Designing a nanobody against ribonuclease H

The target was ribonuclease H from Pseudomonadota: MTTEDRVEIYTDGACKGNPGPGGWGALMRYKGKEKELFGGERGTTNNRMEIMAVIRALAALNRPCKVVVYTDSQYVQKGISEWIHGWKARGWKTAAKEPVKNADLWQQLDAERNRHLDVEWRWVKGHAGHEFNERADQLANKGVESV

The starting binder was this nanobody, numbered sequentially along its chain: EVQLVESGGGVVQPGGSLRLSCAASGFTFSVYDMYWYRQAAGIERELIASITLGGETGYVDSVKGRFTISRDNSENTMYLQMNSLRAEDTGLYYCAREPGIDIDPSGNLVEGDPYWGQGTLVTVSS

In silico complex, binder last:
């Protein structure tokens, strides 16, 4: 698949505990040029940081872009590809009428993906041996250390 | 077009309170960290409070315990509640949004400029 006209975004989240200090990391690449993003948050979870990494990277782009996001998070994958349609139809409630976990972040991610021209999603199986996702993991750990 | 409009400034006596508002438009407010700065006459603009997209707050020591930053993402508005005002709090108060990343004509990923409002004047006079 070609990505030559897309901004490539590689994301990862990290957290010590559940809840605990967490961090998010993103590596942004466009036509061989790079930008590294990271940040930390106290009292959070790994799943929240995995969503946060994507939100922060998409929001960082000032203009709408064509984007491809690489993540090893099955939580993000299933949220975006499977669950979000039902959540929106039910007013951000589950089928059991309970509030959707992390709905605040999911709503933010939905708003940001819709702002961009096109967001393509690619799943990686862990980040070992995957150069750019390993860098995103390192950035997420820097985020943990910054809190 | 990103716009930030501060309001709520005025003249108040020492010990008084004011509530500043920052109305945001032209961007998805809920996904950005937001900041309050102030500038007294003859002094550099200084950061005084911050709030992340997740609601985590920070303050400089000189306002901690007296000022409270908050945000309402459904109204695209950030607030600064200022209590126990002192003469040294007099100044022009600005809201700001964190800069983003631009793609320049050569394809480089570059940090853009910060976005500022025009400010709202707070005068604390005895």
């Amino acid at each position: 698949m070609t990505t030559e006209d897309r901004v490539e975004i590689y994301t990862d989240g990290a957290c010590k505990g559940n809840p605990g200090p967490g961090g998010w990391g993103a590596l942004m690449r466009y036509k061989g040029k790079e930008k590294e993003l990271f940040g930390g948050e106290r009292g959070t979870t790994n799943n929240r940081m995995e969503i946060m990494a994507v939100i922060r990277a998409l929001a960082a782009l000032n203009r709408p872009c064509k984007v491809v996001v690489y993540t090893d998070s099955q939580y993000v994958q299933k949220g975006i590809s499977e669950w979000i349609h039902g959540w929106k139809a039910r007013g951000w409630k589950t089928a059991a009428k309970e509030p959707v976990k992390n709905a605040d972040l999911w709503q933010q991610l939905d708003a940001e993906r819709n702002r961009h021209l096109d967001v393509e999603w690619r799943w990686v199986k862990g980040h070992a041996g995957h150069e750019f996702n390993e860098r995103a993991d390192q950035l997420a750990n820097k985020g943990v250390e910054s809190v | 077009e990103v716009q930030l409009v501060e309001s709520g400034g005025g003249v108040v006596q020492p010990g008084g309170s004011l509530r500043l508002s920052c109305a945001a438009s032209g961007f998805t407010f809920s996904v950005y960290d937001m900041y309050w700065y102030r500038q007294a006459a003859g002094i550099e603009r200084e950061l005084i409070a911050s709030i992340t997209l997740g609601g985590e707050t920070g303050y400089v020591d000189s306002v901690k315990g007296r000022f409270t930053i908050s945000r309402d993402n459904s109204e695209n508005t950030m607030y600064l509640q200022m209590n126990s005002l002192r003469a040294e709090d007099t100044g022009l108060y600005y809201c700001a949004r964190e800069p983003g990343i631009d793609i320049d004509p050569s394809g480089n990923l570059v940090e853009g400029d910060p976005y500022w409002g025009q400010g709202t004047l707070v005068t604390v006079s005895s």

All structures and effects on binding were computed, not measured.

1. The first mutant changed binder Ser30 to Ile in CDR1 and Asn108 to Met in CDR3. Ser30's backbone had hydrogen-bonded to target Gln108, and Asn108 to target Lys33. The predicted verdict was weaker binding, so the starting design remained the parent sequence. Both bonds gave way to simple packing, and binder Ile101 lost target Leu37. The missing polar contacts may have mattered, though neither change was isolated.

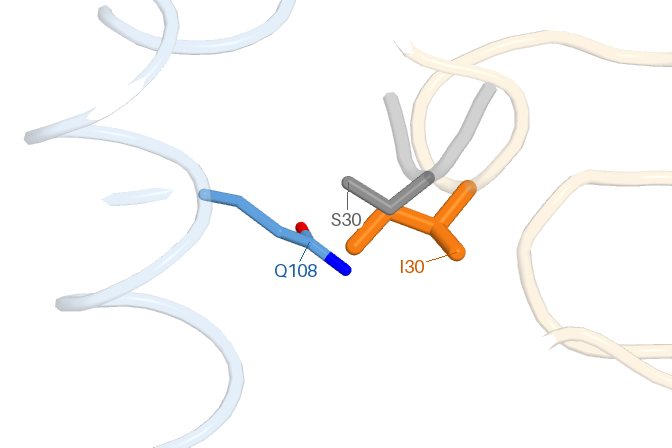
Ser30 to Ile is shown with the old side chain gray, the new one orange and target Gln108 blue. These views use one predicted model apiece and draw its polar contacts as dashes; the text goes by what most predictions agree on, which may be fewer bonds.

2. Binder Ser30 to Leu came with Ile101 to Met. Ser30 had bonded to target Gln108, while Ile101, in CDR3, had nestled among target Met28, Lys35, Leu37 and Ala60. According to the prediction, the pair made the binder far worse at holding the target. Leu30 merely rested against Gln108. Met101 kept the backbone bonds to target Ala60 and Asn62 but lost Met28 and Leu37, and binder Asn108 and Leu109 also lost interactions. Isoleucine's branched shape probably fitted better.

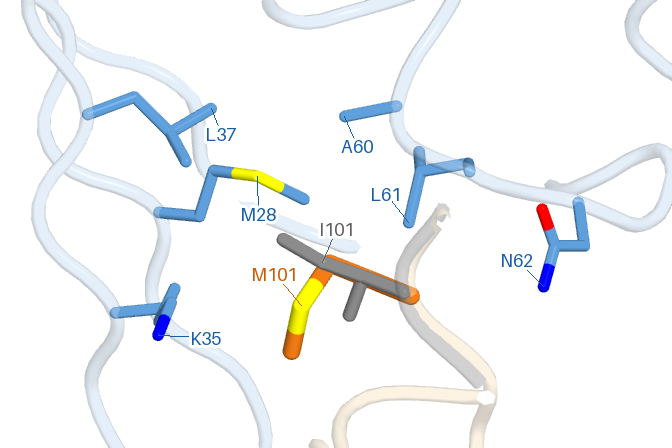
Ile101 to Met is shown among target Met28, Lys35, Leu37 and Ala60.

3. Binder Asn108 to Gln lengthened the residue that had hydrogen-bonded to target Lys33. In this mutant, modelled binding was weaker than in the parent sequence. The glutamine touched Lys33 without bonding, and binder Ile101 again lost target Leu37, suggesting that a longer side chain here unsettled the loop.

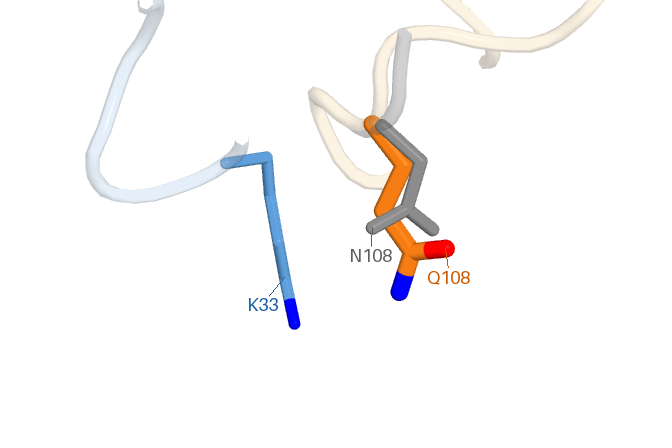
Asn108 to Gln appears beside target Lys33.

4. Binder Thr28 to Ile, in CDR1, accompanied Gly107 to Asp, in CDR3. Thr28 had hydrogen-bonded to target Glu112, and Gly107 had grazed target Tyr30 and Lys33. Predicted affinity diminished versus the parent sequence. Ile28 lay against target Ala111, while Asp107 met Tyr30 and formed a salt bridge with target Lys31. Losing the Glu112 bond without a replacement may have outweighed these gains.

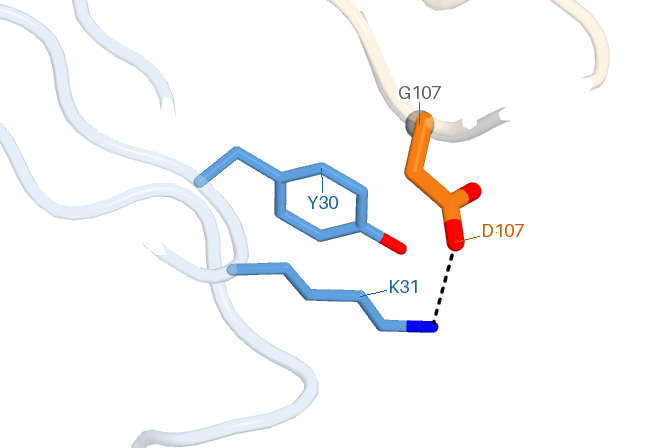
Gly107 to Asp appears with target Tyr30 and Lys31.

5. Binder Tyr32 to His replaced a CDR1 ring that had leaned on target Ala59 and hydrogen-bonded to its backbone. Due to this change, the computed interaction was reinforced, and the mutant became the parent sequence. His32 still touched Ala59 but lacked the hydrogen bond, so the contacts did not explain the gain.

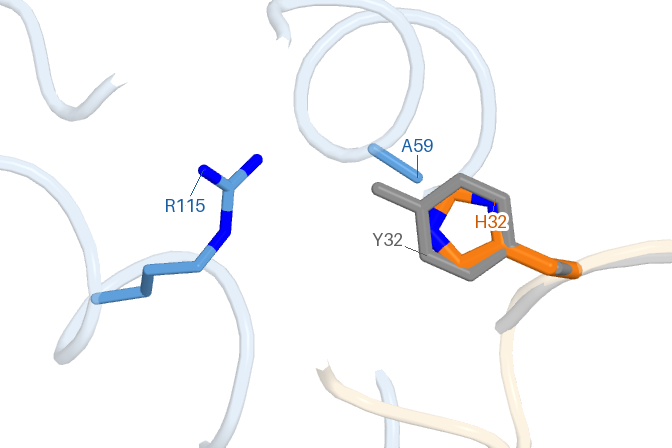
Tyr32 to His is drawn with target Ala59 and Arg115.

6. Binder Ile101 to Asp was paired with Tyr115 to Leu, also in CDR3. Ile101 had covered target Met28, Lys35, Leu37 and Ala60, whereas Tyr115 had only brushed target Asn62. The predicted verdict was binding far weaker than the parent sequence's. Asp101 kept its backbone bonds and formed a salt bridge with Lys35 but lost the other packing, and Leu115 made no lasting contact. A charge probably suited this largely hydrophobic patch poorly.

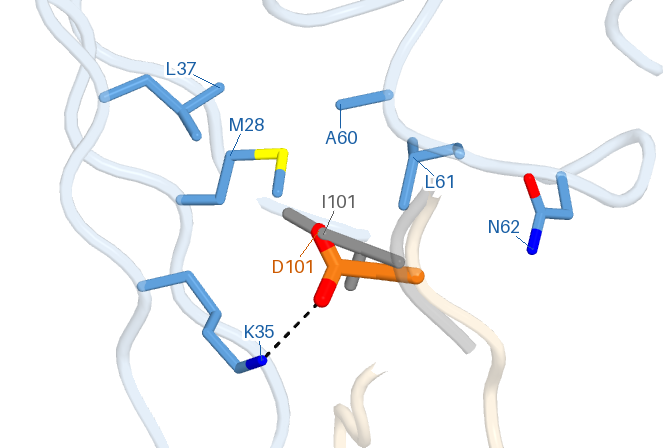
Ile101 to Asp is shown among target Met28, Lys35, Leu37 and Ala60.

7. Binder Asn108 to Asp put a charge on the hydrogen-bond partner of target Lys33. According to the prediction, the binder held the target no better or worse, and Asn108 stayed. Asp108 formed a salt bridge with Lys33, and binder Pro99 gained a backbone bond to target Asn62. A short polar residue apparently sufficed, charged or not.

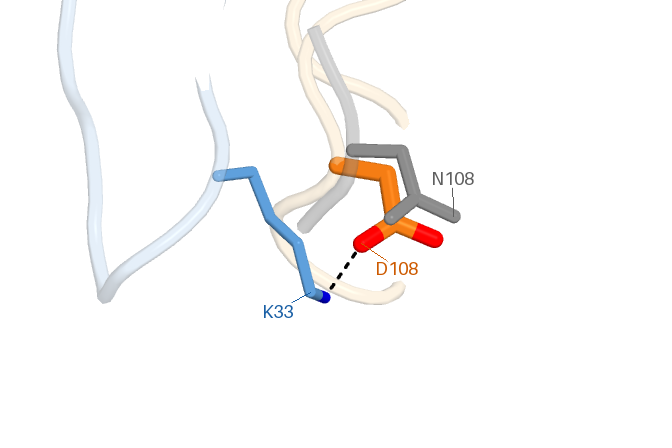
Asn108 to Asp appears beside target Lys33.

8. Binder Leu53 to Glu altered a CDR2 residue that had rested on target Met52 and Arg56. In this mutant, the modelled association was weaker than in the parent sequence. Glu53 formed a salt bridge with Arg56 but left Met52 and sat near target Glu41, while binder Ser30 lost its bond to target Gln108. Lost hydrophobic packing and repulsion between the glutamates were plausible causes.

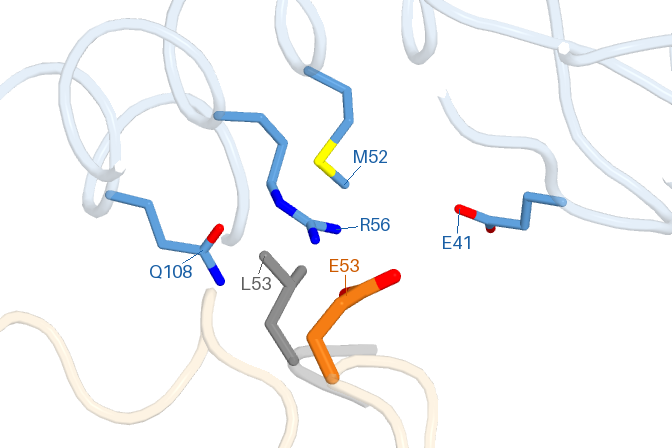
Leu53 to Glu is drawn with target Glu41, Met52 and Arg56.

9. Binder Asp33 to Lys, in CDR1, came with Gly100 to Thr, in CDR3. Asp33 had formed a salt bridge with target Arg56, and Gly100 had scarcely reached target Ala60 and Asn62. Expected affinity fell below that of the parent sequence. Thr100 hydrogen-bonded to Asn62, but Lys33 hardly met Arg56. Reversing the charge probably cost more than the new bond returned.

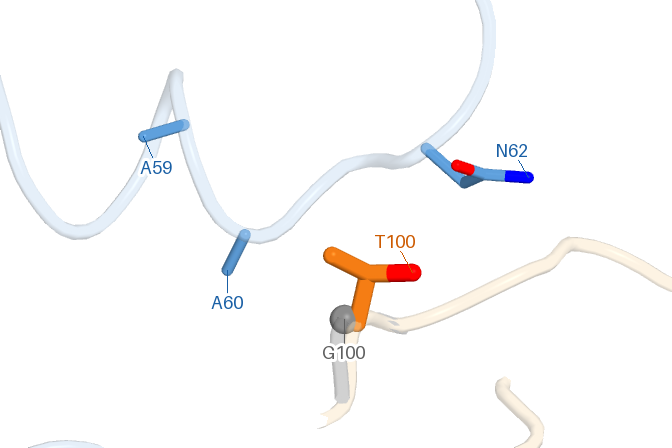
Gly100 to Thr appears with target Ala59, Ala60 and Asn62.

10. Binder Glu56 to Arg reversed a CDR2 charge that had only skirted target Glu41 and Arg42. The change left the computed interaction undisturbed and was not kept. The arginine lay against Glu41 without forming a salt bridge, suggesting that this position contributed little.

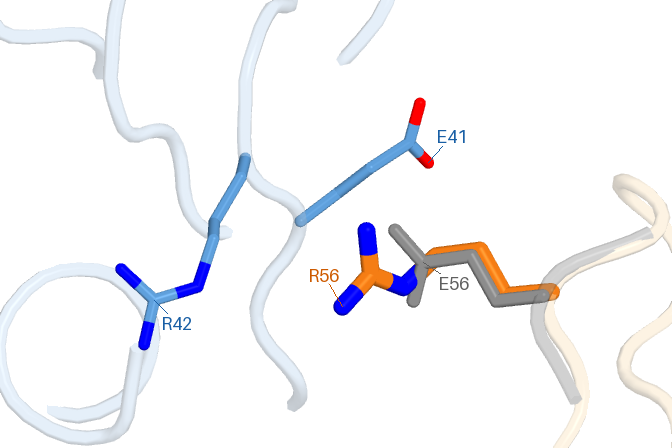
Glu56 to Arg is shown beside target Glu41 and Arg42.

11. Binder Asn108 to Ser shortened the residue bonded to target Lys33. The predicted verdict was unchanged binding, and the parent sequence stood. Serine preserved the hydrogen bond, supporting the idea that this position suited short polar side chains better than long ones.

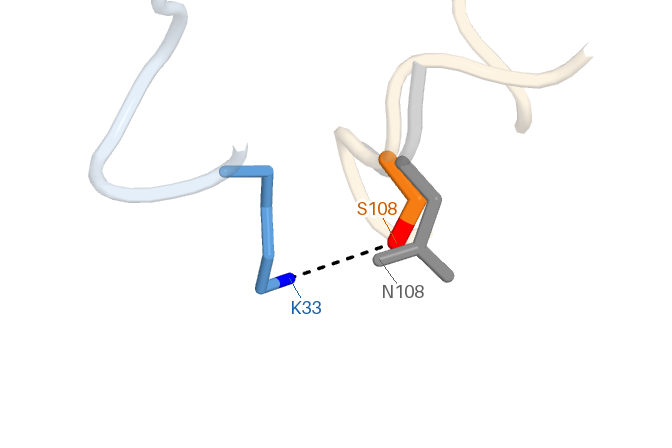
Asn108 to Ser appears beside target Lys33.

12. Binder Asp33 to Ile accompanied Gly100 to Tyr. Asp33 had paired with target Arg56, and Gly100 had grazed target Ala60 and Asn62. According to the prediction, these changes made the binder worse at holding the target. Ile33 touched Arg56 with no salt bridge, and Tyr100 settled against Asn62, which lost binder Asp102 and bonded to binder Tyr115 instead. The missing salt bridge was again a likely cause, although crowding at position 100 could also have explained both results.

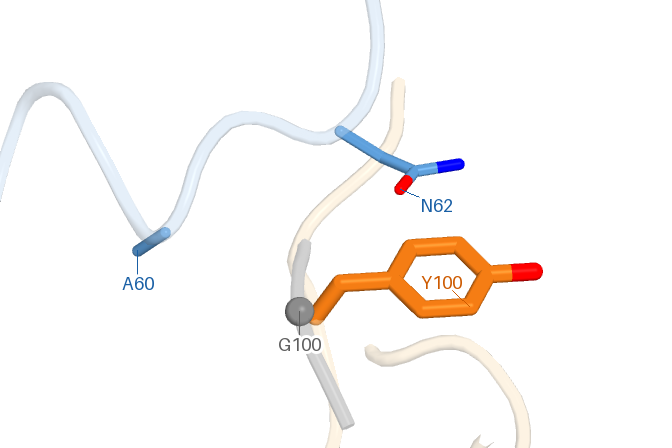
Gly100 to Tyr is drawn with target Ala60 and Asn62.

13. Binder Gly54 to Thr, in CDR2, was combined with Gly107 to Asp. Gly54 had made no lasting contact, and Gly107 had brushed target Tyr30 and Lys33. In this mutant, predicted binding was stronger than in the parent sequence, and both changes were carried forward. Thr54 lightly touched target Glu41, Arg48, Met52 and Leu105, while Asp107 met Tyr30 and formed a salt bridge with target Lys31. That bridge may have helped, but it had also formed in mutant 4, so neither change earned sole credit.

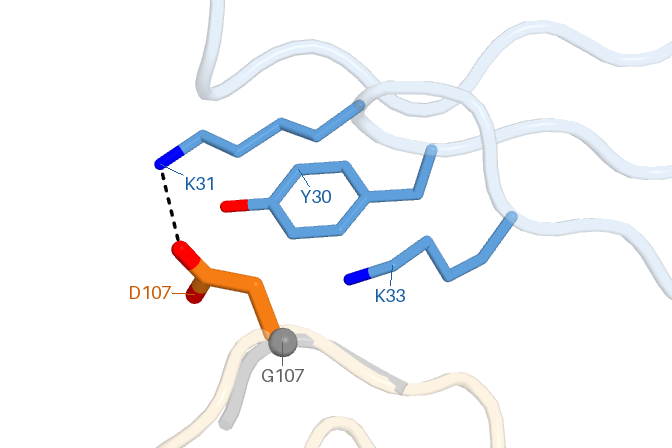
Gly107 to Asp is shown with target Tyr30, Lys31 and Lys33.

14. Binder Leu53 to Phe enlarged a residue that had contacted target Met52 and Arg56 and, by this stage, bonded through its backbone to target Gln108. Modelled affinity diminished versus the parent sequence. Phe53 pressed against the same residues but lost the hydrogen bond, perhaps because the ring was too bulky.

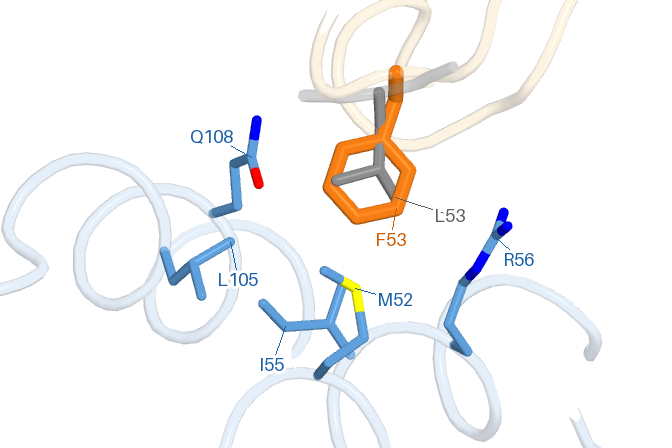
Leu53 to Phe appears among target Met52, Arg56 and Gln108.

15. Binder Thr54 to Lys came with Asn108 to Asp. Thr54 had skimmed target Glu41, Arg48, Met52 and Leu105, and Asn108 had bonded to target Lys33. Due to the pair, the predicted interaction was undermined. Lys54 formed a salt bridge with Glu41, as Asp108 did with Lys33, but the new lysine also approached the positive Arg48. Since Asp108 alone had made no difference earlier, that repulsion was the likelier cause.

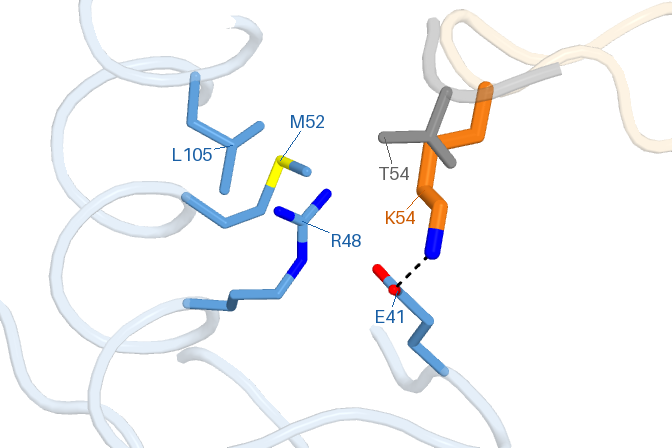
Thr54 to Lys is drawn with target Glu41, Arg48, Met52 and Leu105.

16. Binder Thr28 to Ile was paired with Asp102 to Arg, the latter in CDR3. Thr28 had hydrogen-bonded to target Glu112, and Asp102 to target Asn62. According to the prediction, the binder held the target about as well as before, and neither change was kept. Ile28 rested on target Ala111 and Arg115, while Arg102 hardly reached Asn62. Either the new packing offset the lost bonds, or they had contributed little.

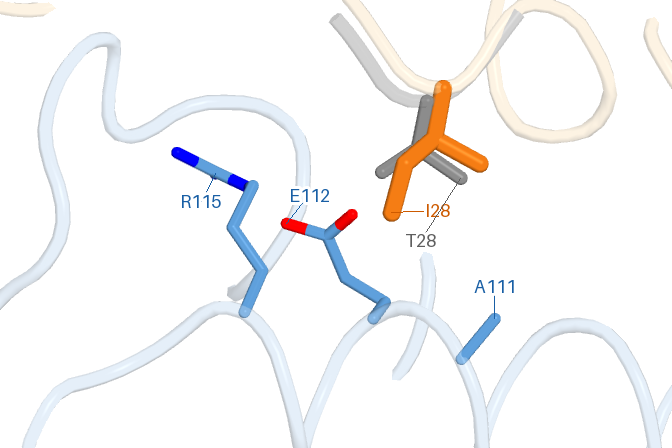
Thr28 to Ile appears with target Ala111, Glu112 and Arg115.

17. Binder Thr54 to Tyr accompanied Tyr115 to Leu. Both old residues had made only glancing contact, Thr54 around target Glu41 and Met52, and Tyr115 at target Asn62. In this mutant, computed binding was about as strong as in the parent sequence, which was retained. Tyr54 lay against Glu41 and Met52, and Leu115 found no steady partner. Both positions seemed tolerant, pointing to Asp101 as the main problem in mutant 6.

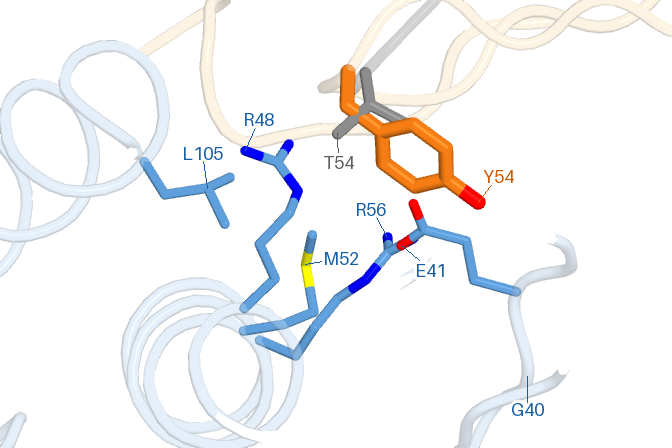
Thr54 to Tyr is shown near target Glu41, Arg48 and Met52.

18. Binder Thr28 to Ile came with Val31 to Thr, both in CDR1. Thr28 had bonded to target Glu112, and Val31 had sat among target Ile55, Ala59, Gln108 and Glu112. Predicted affinity improved over the parent sequence, and both changes were kept. Ile28 spanned target Ala111, Glu112 and Arg115, while Thr31 gave up Ala59 but hydrogen-bonded to Glu112. Threonine, shaped much like valine, may have taken over the polar role and freed position 28 for packing, though neither change was tested alone.

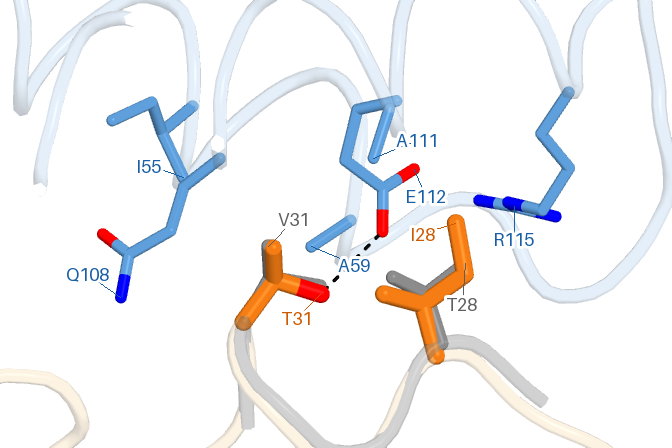
Val31 to Thr and Thr28 to Ile appear with target Ile55, Gln108, Ala111, Glu112 and Arg115.

Mutant 18 was the best overall, with a confidently modelled interface and predicted binding far better than the starting design's. It carried Thr28 to Ile, Val31 to Thr, Tyr32 to His, Gly54 to Thr and Gly107 to Asp.

Its sequence was: EVQLVESGGGVVQPGGSLRLSCAASGFIFSTHDMYWYRQAAGIERELIASITLTGETGYVDSVKGRFTISRDNSENTMYLQMNSLRAEDTGLYYCAREPGIDIDPSDNLVEGDPYWGQGTLVTVSS

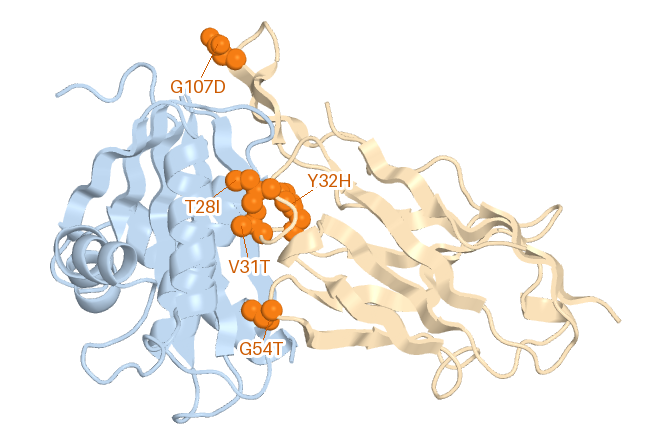
The final complex is shown with the target pale blue, the binder pale orange and the changed side chains as orange spheres.

Against this target, the predictions favored a hydrophobic CDR3 anchor, with binder Ile101 on target Met28, Lys35, Leu37 and Ala60. Binder Ile103 and Leu109 packed nearby but were never varied. Around them, the preferred binder had a short polar residue at 108 for target Lys33 and, less certainly, Asp107 for target Lys31.

Along the target's helices, the predictions favored binder Ile28 together with Thr31 around target Glu112, His32 on target Ala59, Leu53 on target Met52, and probably an acidic residue at 33 for target Arg56. Binder positions 54, 56 and 115 allowed more freedom.

In the binder, they disfavored methionine or aspartate at 101, long side chains at 108, an acid or an aromatic ring at 53, and probably lysine at 54. Larger residues at 30 and 100 remained suspect, having been tried only alongside other changes. New salt bridges were no guarantee of better predicted binding, particularly where they displaced hydrophobic packing or brought like charges together.